Interface mutations in a minibinder against an MGMT family protein from Frankiaceae

Target sequence: MRIRTGTRIRLGGDEPSPHAAEVLAAVARIPTGKVMTYGDVAEYVGAGTGRTVGAALSRYADDDLPWHRVIRSTGEPNPAAPAEALRRLAAERTPLSA

Starting sequence of the 63-residue minibinder: MRVRLDEDAREELALALVADLILEEYGDVATFRRAYARGDLPPTVRNALRGYARFLRRYRRRR

This is the structural model for those sequences.
């Protein structure tokens, strides 16, 4: 339903910016059972902030990207889909606490 | 529910990711060292090294 809206139709492609592409590439490398914070990803790519990392994941991450391995600095999962993130993290035996 | 965070483990992961990127870009350490000596690092590698150095300085701890 939210895939297409209004009259604004993109042409030529929905390509991520250089920053977003670097974020996606970094997140794809996070091993199972490990996590990074949004700030960690920004530090790793050497640009941006936790907010720009979150924006890149929100716009471009698909089901094959391990977006659930990126968490808030509090340890809380991705706020866009916390239950799903926790399910995936638990399945990967990521250390969790109440 | 939340993930248990460990700063040392996160630092080790950040280092491992930079090392993995270098090996993917260059194939081996020797090839990377030659590019580094020439100052011929692509922006992605330069940014990653700079980001790791900044991360390390912020979270450095006694060893």
């Amino acid at each position: 339903m939210r895939i297409r809206t209004g009259t604004r139709i993109r042409l030529g492609g929905d390509e991520p910016s250089p920053h977003a592409a670097e974020v996606l590439a970094a997140v794809a490398r996070i091993p199972t059972g490990k996590v990074m914070t949004y700030g960690d990803v920004a530090e790793y790519v050497g640009a941006g902030t936790g907010r720009t990392v979150g924006a890149a994941l929100s716009r471009y991450a698909d089901d094959d990207l391990p977006w659930h391995r990126v968490i808030r600095s509090t340890g809380e999962p991705n706020p866009a889909a916390p239950a799903e993130a926790l399910r995936r993290l638990a399945a990967e035996r990521t250390p969790l606490s109440a | 529910m939340r993930v248990r965070l460990d700063e040392d483990a996160r630092e080790e992961l950040a280092l491992a990711l930079v090392a993995d990127l270098i090996l993917e870009e260059y194939g081996d350490v020797a090839t990377f060292r030659r590019a580094y000596a020439r100052g011929d690092l692509p922006p992605t590698v330069r940014n990653a090294l700079r980001g790791y150095a900044r991360f390390l300085r912020r979270y450095r701890r006694r060893r």

The site on this MGMT family protein combines helices and loops. It runs from target Ala26 to Gly46, and also takes in the loop from Ile71 to Pro77, the helical Leu86 and Leu89, and the loop from Thr94 to Ser97. All structures and outcomes here are computed predictions, with no assay behind them. Each step mutates the best design so far, called the reference, and is compared with it. The first reference is the starting design, which the model cannot place reliably on the target.

Step 1. L13E, in the binder's first helix, reduces predicted binding. A hydrophobic side chain becomes an acidic one of similar length, but neither version settles on the target, so contacts cannot explain the loss.

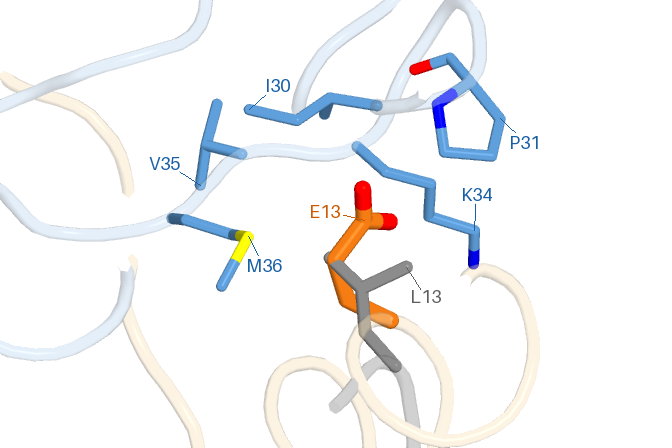
L13E near target Ile30, Pro31, Lys34, Val35 and Met36, with the old side chain gray, the new one orange and target residues blue. In every panel, a dashed line is a polar contact in that particular model; the discussion ignores those that don't recur across predictions.

Step 2. R4L, in the binder's N-terminal loop, leaves predicted binding about the same. Exchanging a positive charge for a hydrophobic group still yields no dependable pose, and the reference stands.

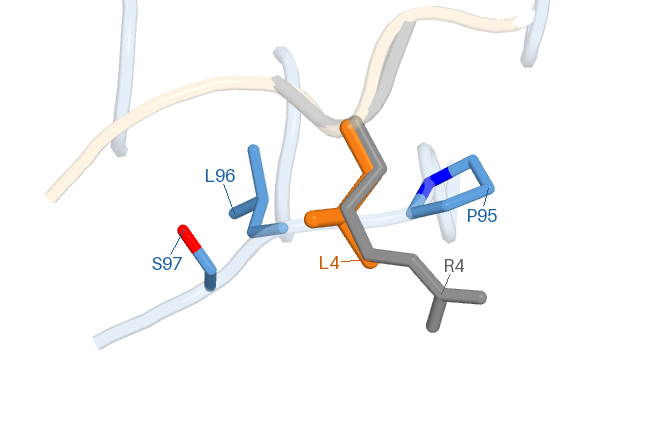
R4L beside target Pro95, Leu96 and Ser97.

Step 3. R4K scores level with the reference. Lysine preserves the charge at this loop position, and the binder's placement remains uncertain. Arg4 stays.

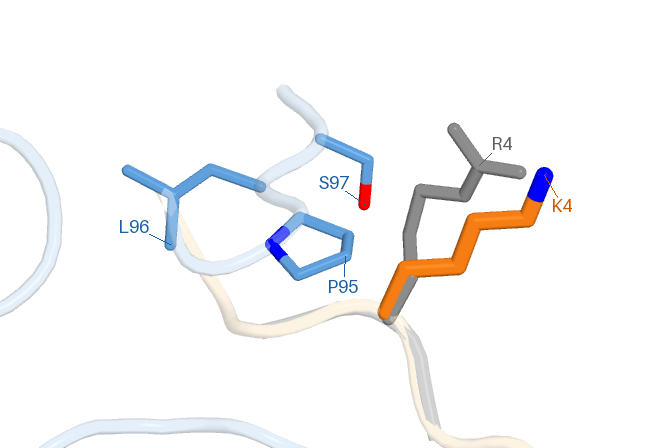
R4K with target Pro95, Leu96 and Ser97.

Step 4. L17D+V18I, in the first helix, is disfavored by the calculation. One mutation puts an acid in place of a hydrophobic residue, and the other enlarges its neighbor. Without a trustworthy pose for either design, the cause remains open.

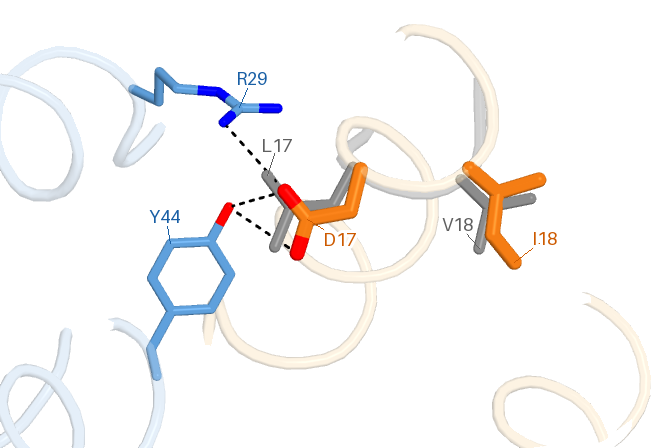
L17D+V18I near target Arg29 and Tyr44, with the old binder laid onto the new pose.

Step 5. L13A improves predicted binding. The binder now takes up a defined position, in which Ala13 rests against target Lys34. Since both leucine and glutamate leave the pose unresolved, a plausible inference is that the first helix needs a small side chain here to approach the target loop. This design becomes the reference.

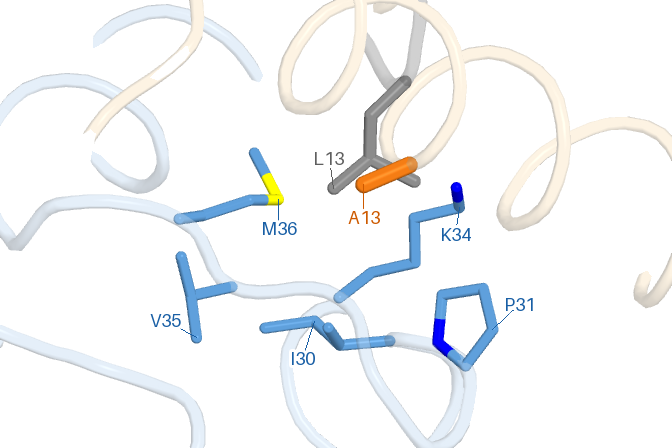
L13A with target Ile30, Pro31, Lys34, Val35 and Met36.

Step 6. With A13I+R54I, in the first and third helices, the modelled interaction gets weaker. In the reference, Ala13 meets target Lys34 and Arg54 hydrogen-bonds to the backbone of target Tyr44; the mutant has no reliable pose at all. Renewed bulk at position 13 and the loss of a hydrogen-bond donor at 54 could each contribute.

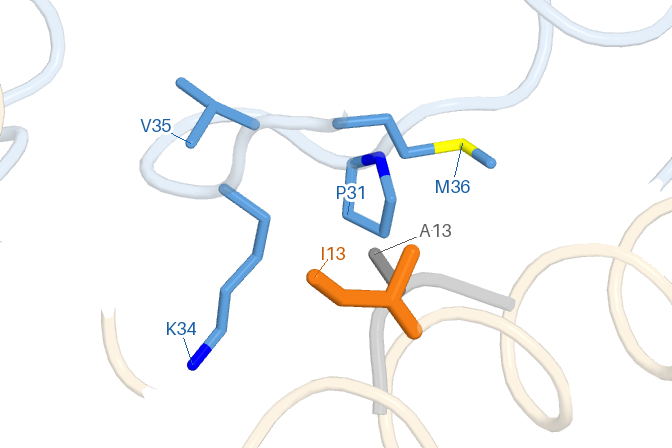
A13I near target Pro31, Lys34, Val35 and Met36.

Step 7. A9D+F55L, again in the first and third helices, produces a large increase in predicted affinity. Ala9 only grazes target Lys34, whereas Asp9 forms a salt bridge with it. Phe55 lies against target Asp40, and the smaller Leu55 extends that contact to Glu43 and Tyr44. Binder Arg58 also gains a salt bridge to target Asp40, although binder Leu17 loses target Ile30 and Met36. Charge pairing and a better seated third helix may both help, but their shares cannot be separated. Both mutations enter the reference.

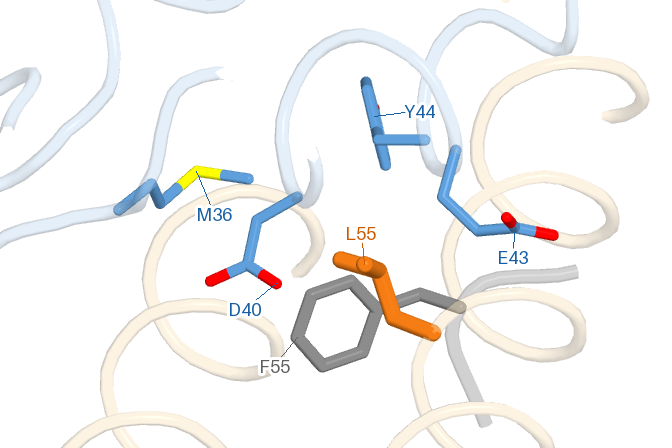
F55L against target Met36, Asp40, Glu43 and Tyr44.

Step 8. R2L, in the N-terminal loop, leaves predicted binding essentially unchanged. Leucine gives up the arginine's hydrogen bond to the backbone of target Thr74, but keeps the contact with Gly75 and adds Glu76. Binder Val3 loses touch with target Thr94. The main-chain hydrogen bond from position 2 to target Ser97 survives, which may explain the tolerance. Arg2 is retained.

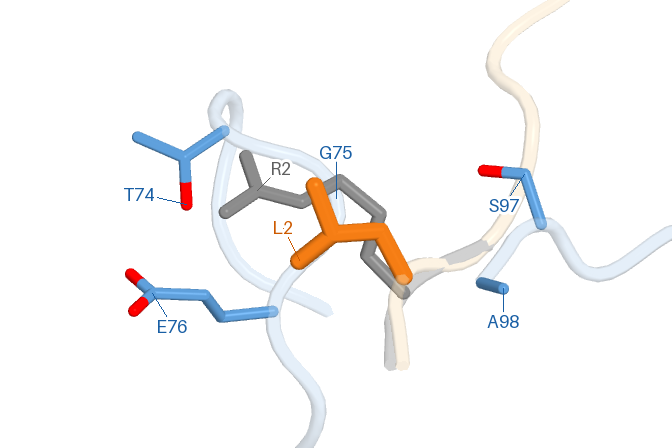
R2L among target Thr74, Gly75, Glu76, Ser97 and Ala98.

Step 9. R4N is neutral in the calculation and is not adopted. Both arginine and asparagine lie against target Pro95 and hydrogen-bond to it backbone to backbone. Asparagine adds a hydrogen bond to target Ser97 without apparent benefit. Together with steps 2 and 3, this suggests that the side chain at position 4 matters little.

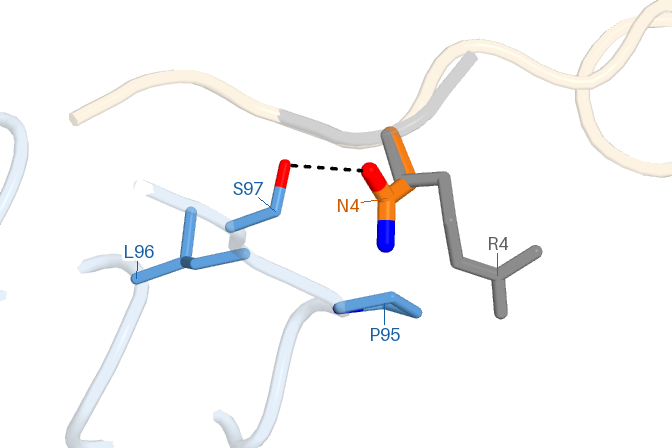
R4N alongside target Pro95, Leu96 and Ser97.

Step 10. R54I, now on its own, scores below the reference. Arg54 in the third helix hydrogen-bonds to the backbone of target Glu43 and Tyr44, near the end of their helix, where exposed carbonyls suit a positively charged donor. Isoleucine still touches Glu43 but cannot supply these bonds, and the salt bridge from binder Arg58 to target Asp40 also disappears. Binder Leu17 picks up target Ile30, Met36 and a backbone hydrogen bond to Tyr44, which apparently does not compensate.

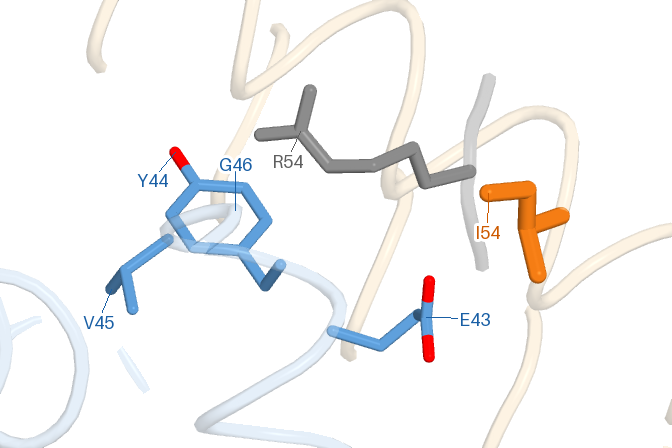
R54I with target Glu43, Tyr44, Val45 and Gly46.

Step 11. A16E, in the first helix, strengthens the modelled interaction. Glutamate lies against target Pro31 just as alanine does, and binder Leu17 regains target Ile30. An added negative charge near target Lys34 may be helpful, but Glu16 forms no salt bridge here, so the contacts explain the gain only in part. The mutation is carried into the reference.

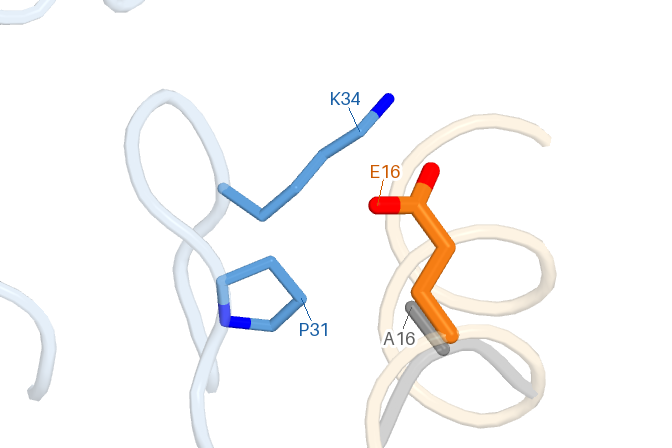
A16E near target Pro31 and Lys34.

Step 12. Predicted affinity decreases with V3M, in the N-terminal loop. Val3 nestles among target Val35, Ile71, Gly75 and Leu96. The longer methionine keeps the main-chain hydrogen bond to Gly75 and reaches Leu89 and Thr94, but leaves Val35. Next door, binder Arg4 loses both its packing and its backbone bond with target Pro95. This hydrophobic pocket seems to suit a compact residue, with extra length displacing the adjoining chain.

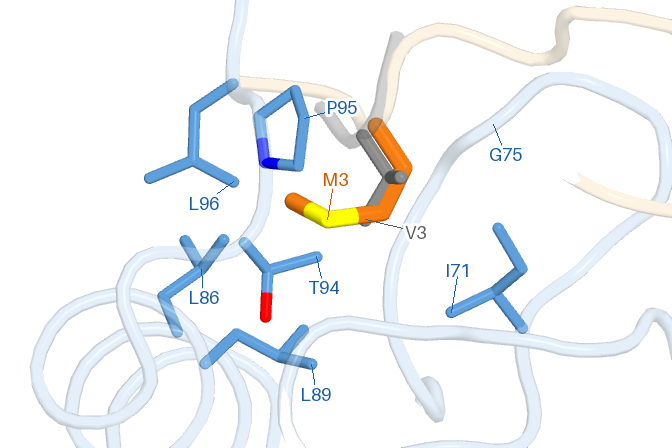
M3 and the valine it replaces (V3M) among target Ile71, Gly75, Leu86, Leu89, Thr94, Pro95 and Leu96.

Step 13. E24V, in the first helix, sharply reduces predicted binding. Glu24 forms a salt bridge with target Arg29, while the short, uncharged valine hardly reaches it. No other contact changes, which points to this charge pair as a major support of the interface.

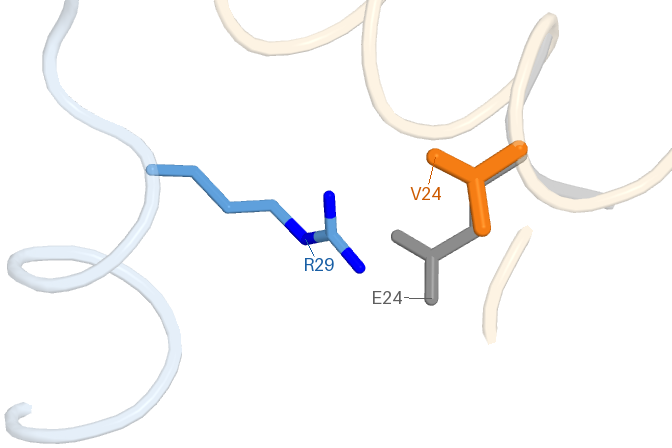
E24V opposite target Arg29.

Step 14. G51M, in the third helix, is strongly disfavored by the calculation. Gly51 only brushes target Tyr44, whereas methionine presses against Asp40, Glu43 and Tyr44. Binder Leu17 gains target Met36, and binder Ala48 gains Tyr44. However, binder Val18 loses Tyr44, binder Leu21 loses target Arg29, and binder Arg54 trades its bond to the Glu43 backbone for a salt bridge with that residue. The added bulk probably forces the helices out of their preferred position, despite the new contacts.

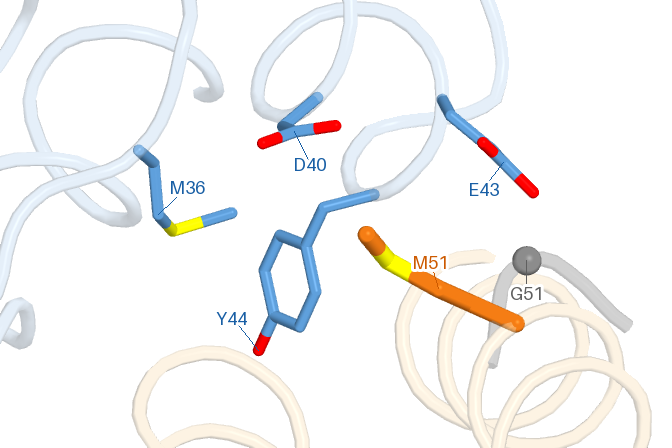
G51M with target Met36, Asp40, Glu43 and Tyr44, the old binder being laid onto the new pose.

Step 15. A19E+E24D, both in the first helix, makes no appreciable difference to predicted binding. Position 19 has no persistent target contact as either residue. Asp24 preserves the salt bridge to target Arg29 and also lies against it, while binder Met1 picks up target Ser97. Set beside step 13, this suggests that charge matters more than length at position 24. The reference is kept.

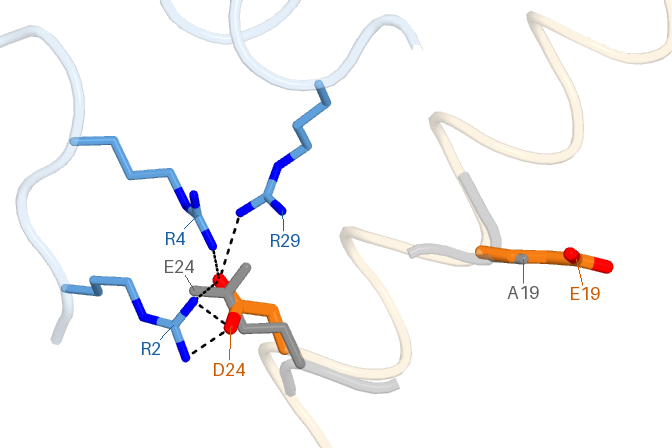
A19E+E24D with the target's Arg2, Arg4 and Arg29.

Step 16. L5V+L17I, in the N-terminal loop and first helix, weakens the modelled interaction. Leu5 sits against target Thr37, Ile71, Ser73 and Gly75, but the shorter valine only skims that surface. Ile17 retains the leucine's contacts with target Arg29, Ile30 and Tyr44. Lost reach at position 5 is the more visible explanation, although neither mutation is tested alone.

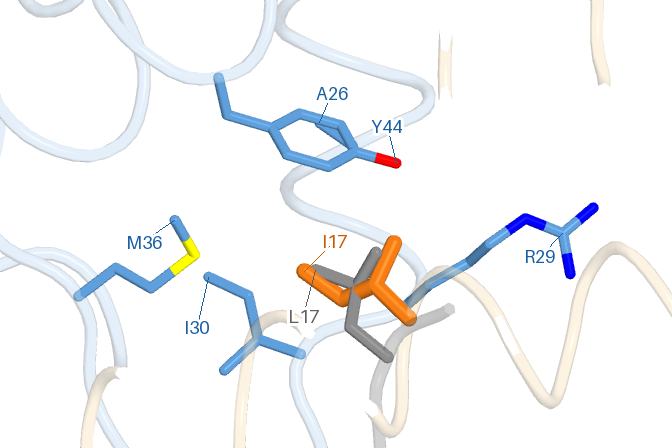
L17I among target Ala26, Arg29, Ile30, Met36 and Tyr44.

Step 17. R2Q+R10Y, also in the N-terminal loop and first helix, scores far below the reference. Arg2 engages target Thr74, Gly75, Glu76 and Ser97, and Arg10 forms a salt bridge with target Asp40. With both charges removed, the model can no longer place the binder with confidence. The tolerance of leucine at position 2 in step 8 casts suspicion on R10Y, though glutamine may behave differently.

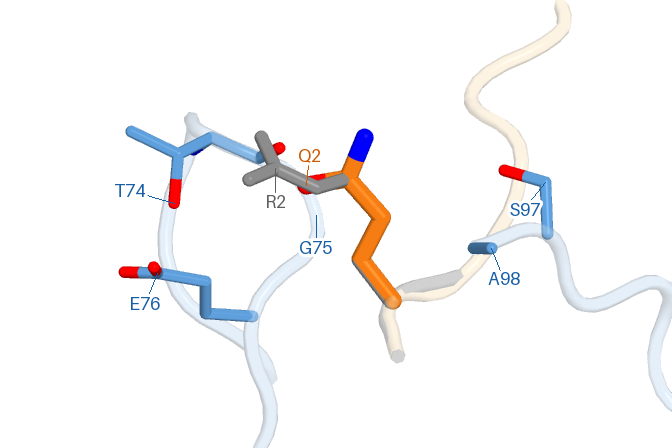
R2Q near target Thr74, Gly75, Glu76, Ser97 and Ala98.

Step 18. A13N+L55I, in the first and third helices, causes a large fall in predicted affinity. Asn13 keeps the alanine's contact with target Lys34 and adds a hydrogen bond to the Val35 backbone. Ile55, like leucine, meets target Asp40, Glu43 and Tyr44. Binder Glu16 gains a salt bridge to Lys34, and binder Met1 reaches target Ser97. Binder Leu5, however, shifts to Val35 and away from target Ile71, Ser73 and Gly75. Crowding at position 13 would fit the earlier steps, but the branched isoleucine at 55 could also be responsible.

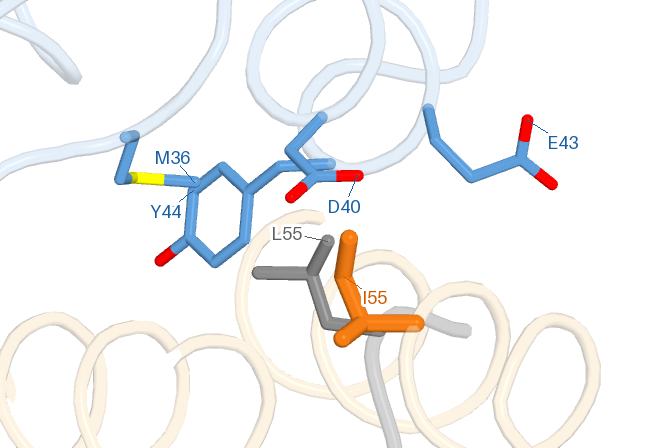
L55I against target Met36, Asp40, Glu43 and Tyr44.

The best design overall is the reference established in step 11, carrying A9D+L13A+A16E+F55L. It scores far above the starting design, and its interface is predicted with confidence.

Final sequence: MRVRLDEDDREEAALELVADLILEEYGDVATFRRAYARGDLPPTVRNALRGYARLLRRYRRRR

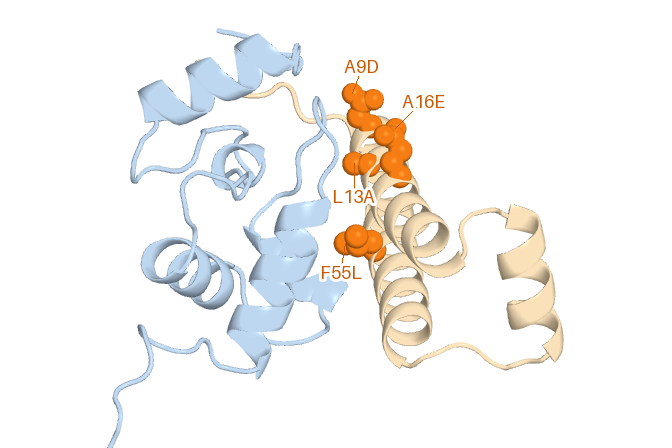
The whole final complex, with the target pale blue, the binder pale orange and side chains that differ from the start as orange spheres.

The predictions favor a binder that answers the target's charges. On the first helix, Asp9 and Glu12 pair with target Lys34, and Asp20 and Glu24 with target Arg29. The evidence is most direct at position 24, where either acid appears to serve, and glutamate is also preferred to alanine at 16, beside target Pro31. Binder Arg10 and Arg58 pair with target Asp40, to which binder Tyr59 adds a hydrogen bond. Position 54 favors arginine, a donor to the backbone of target Glu43 and Tyr44.

Between these polar contacts, the calculation favors closely fitted side chains: alanine at 13 against target Lys34, and glycine at 51 near target Tyr44. Binder Leu17, Val18, Leu21 and Leu55 supply hydrophobic packing across target Arg29, Ile30 and the helix bearing Tyr44, although none is varied alone. The N-terminal loop attaches through backbone hydrogen bonds to target Gly75, Pro95 and Ser97, with a compact valine favored at 3 and, less certainly, leucine at 5. Positions 2 and 4 tolerate some substitution, as 19 appears to.

The predictions argue against extra bulk at positions 3, 13 and 51, against removing the acid at 24 or the donor at 54, and probably against losing Arg10. Additional contacts are not favored when they come at the expense of those already holding the binder in place.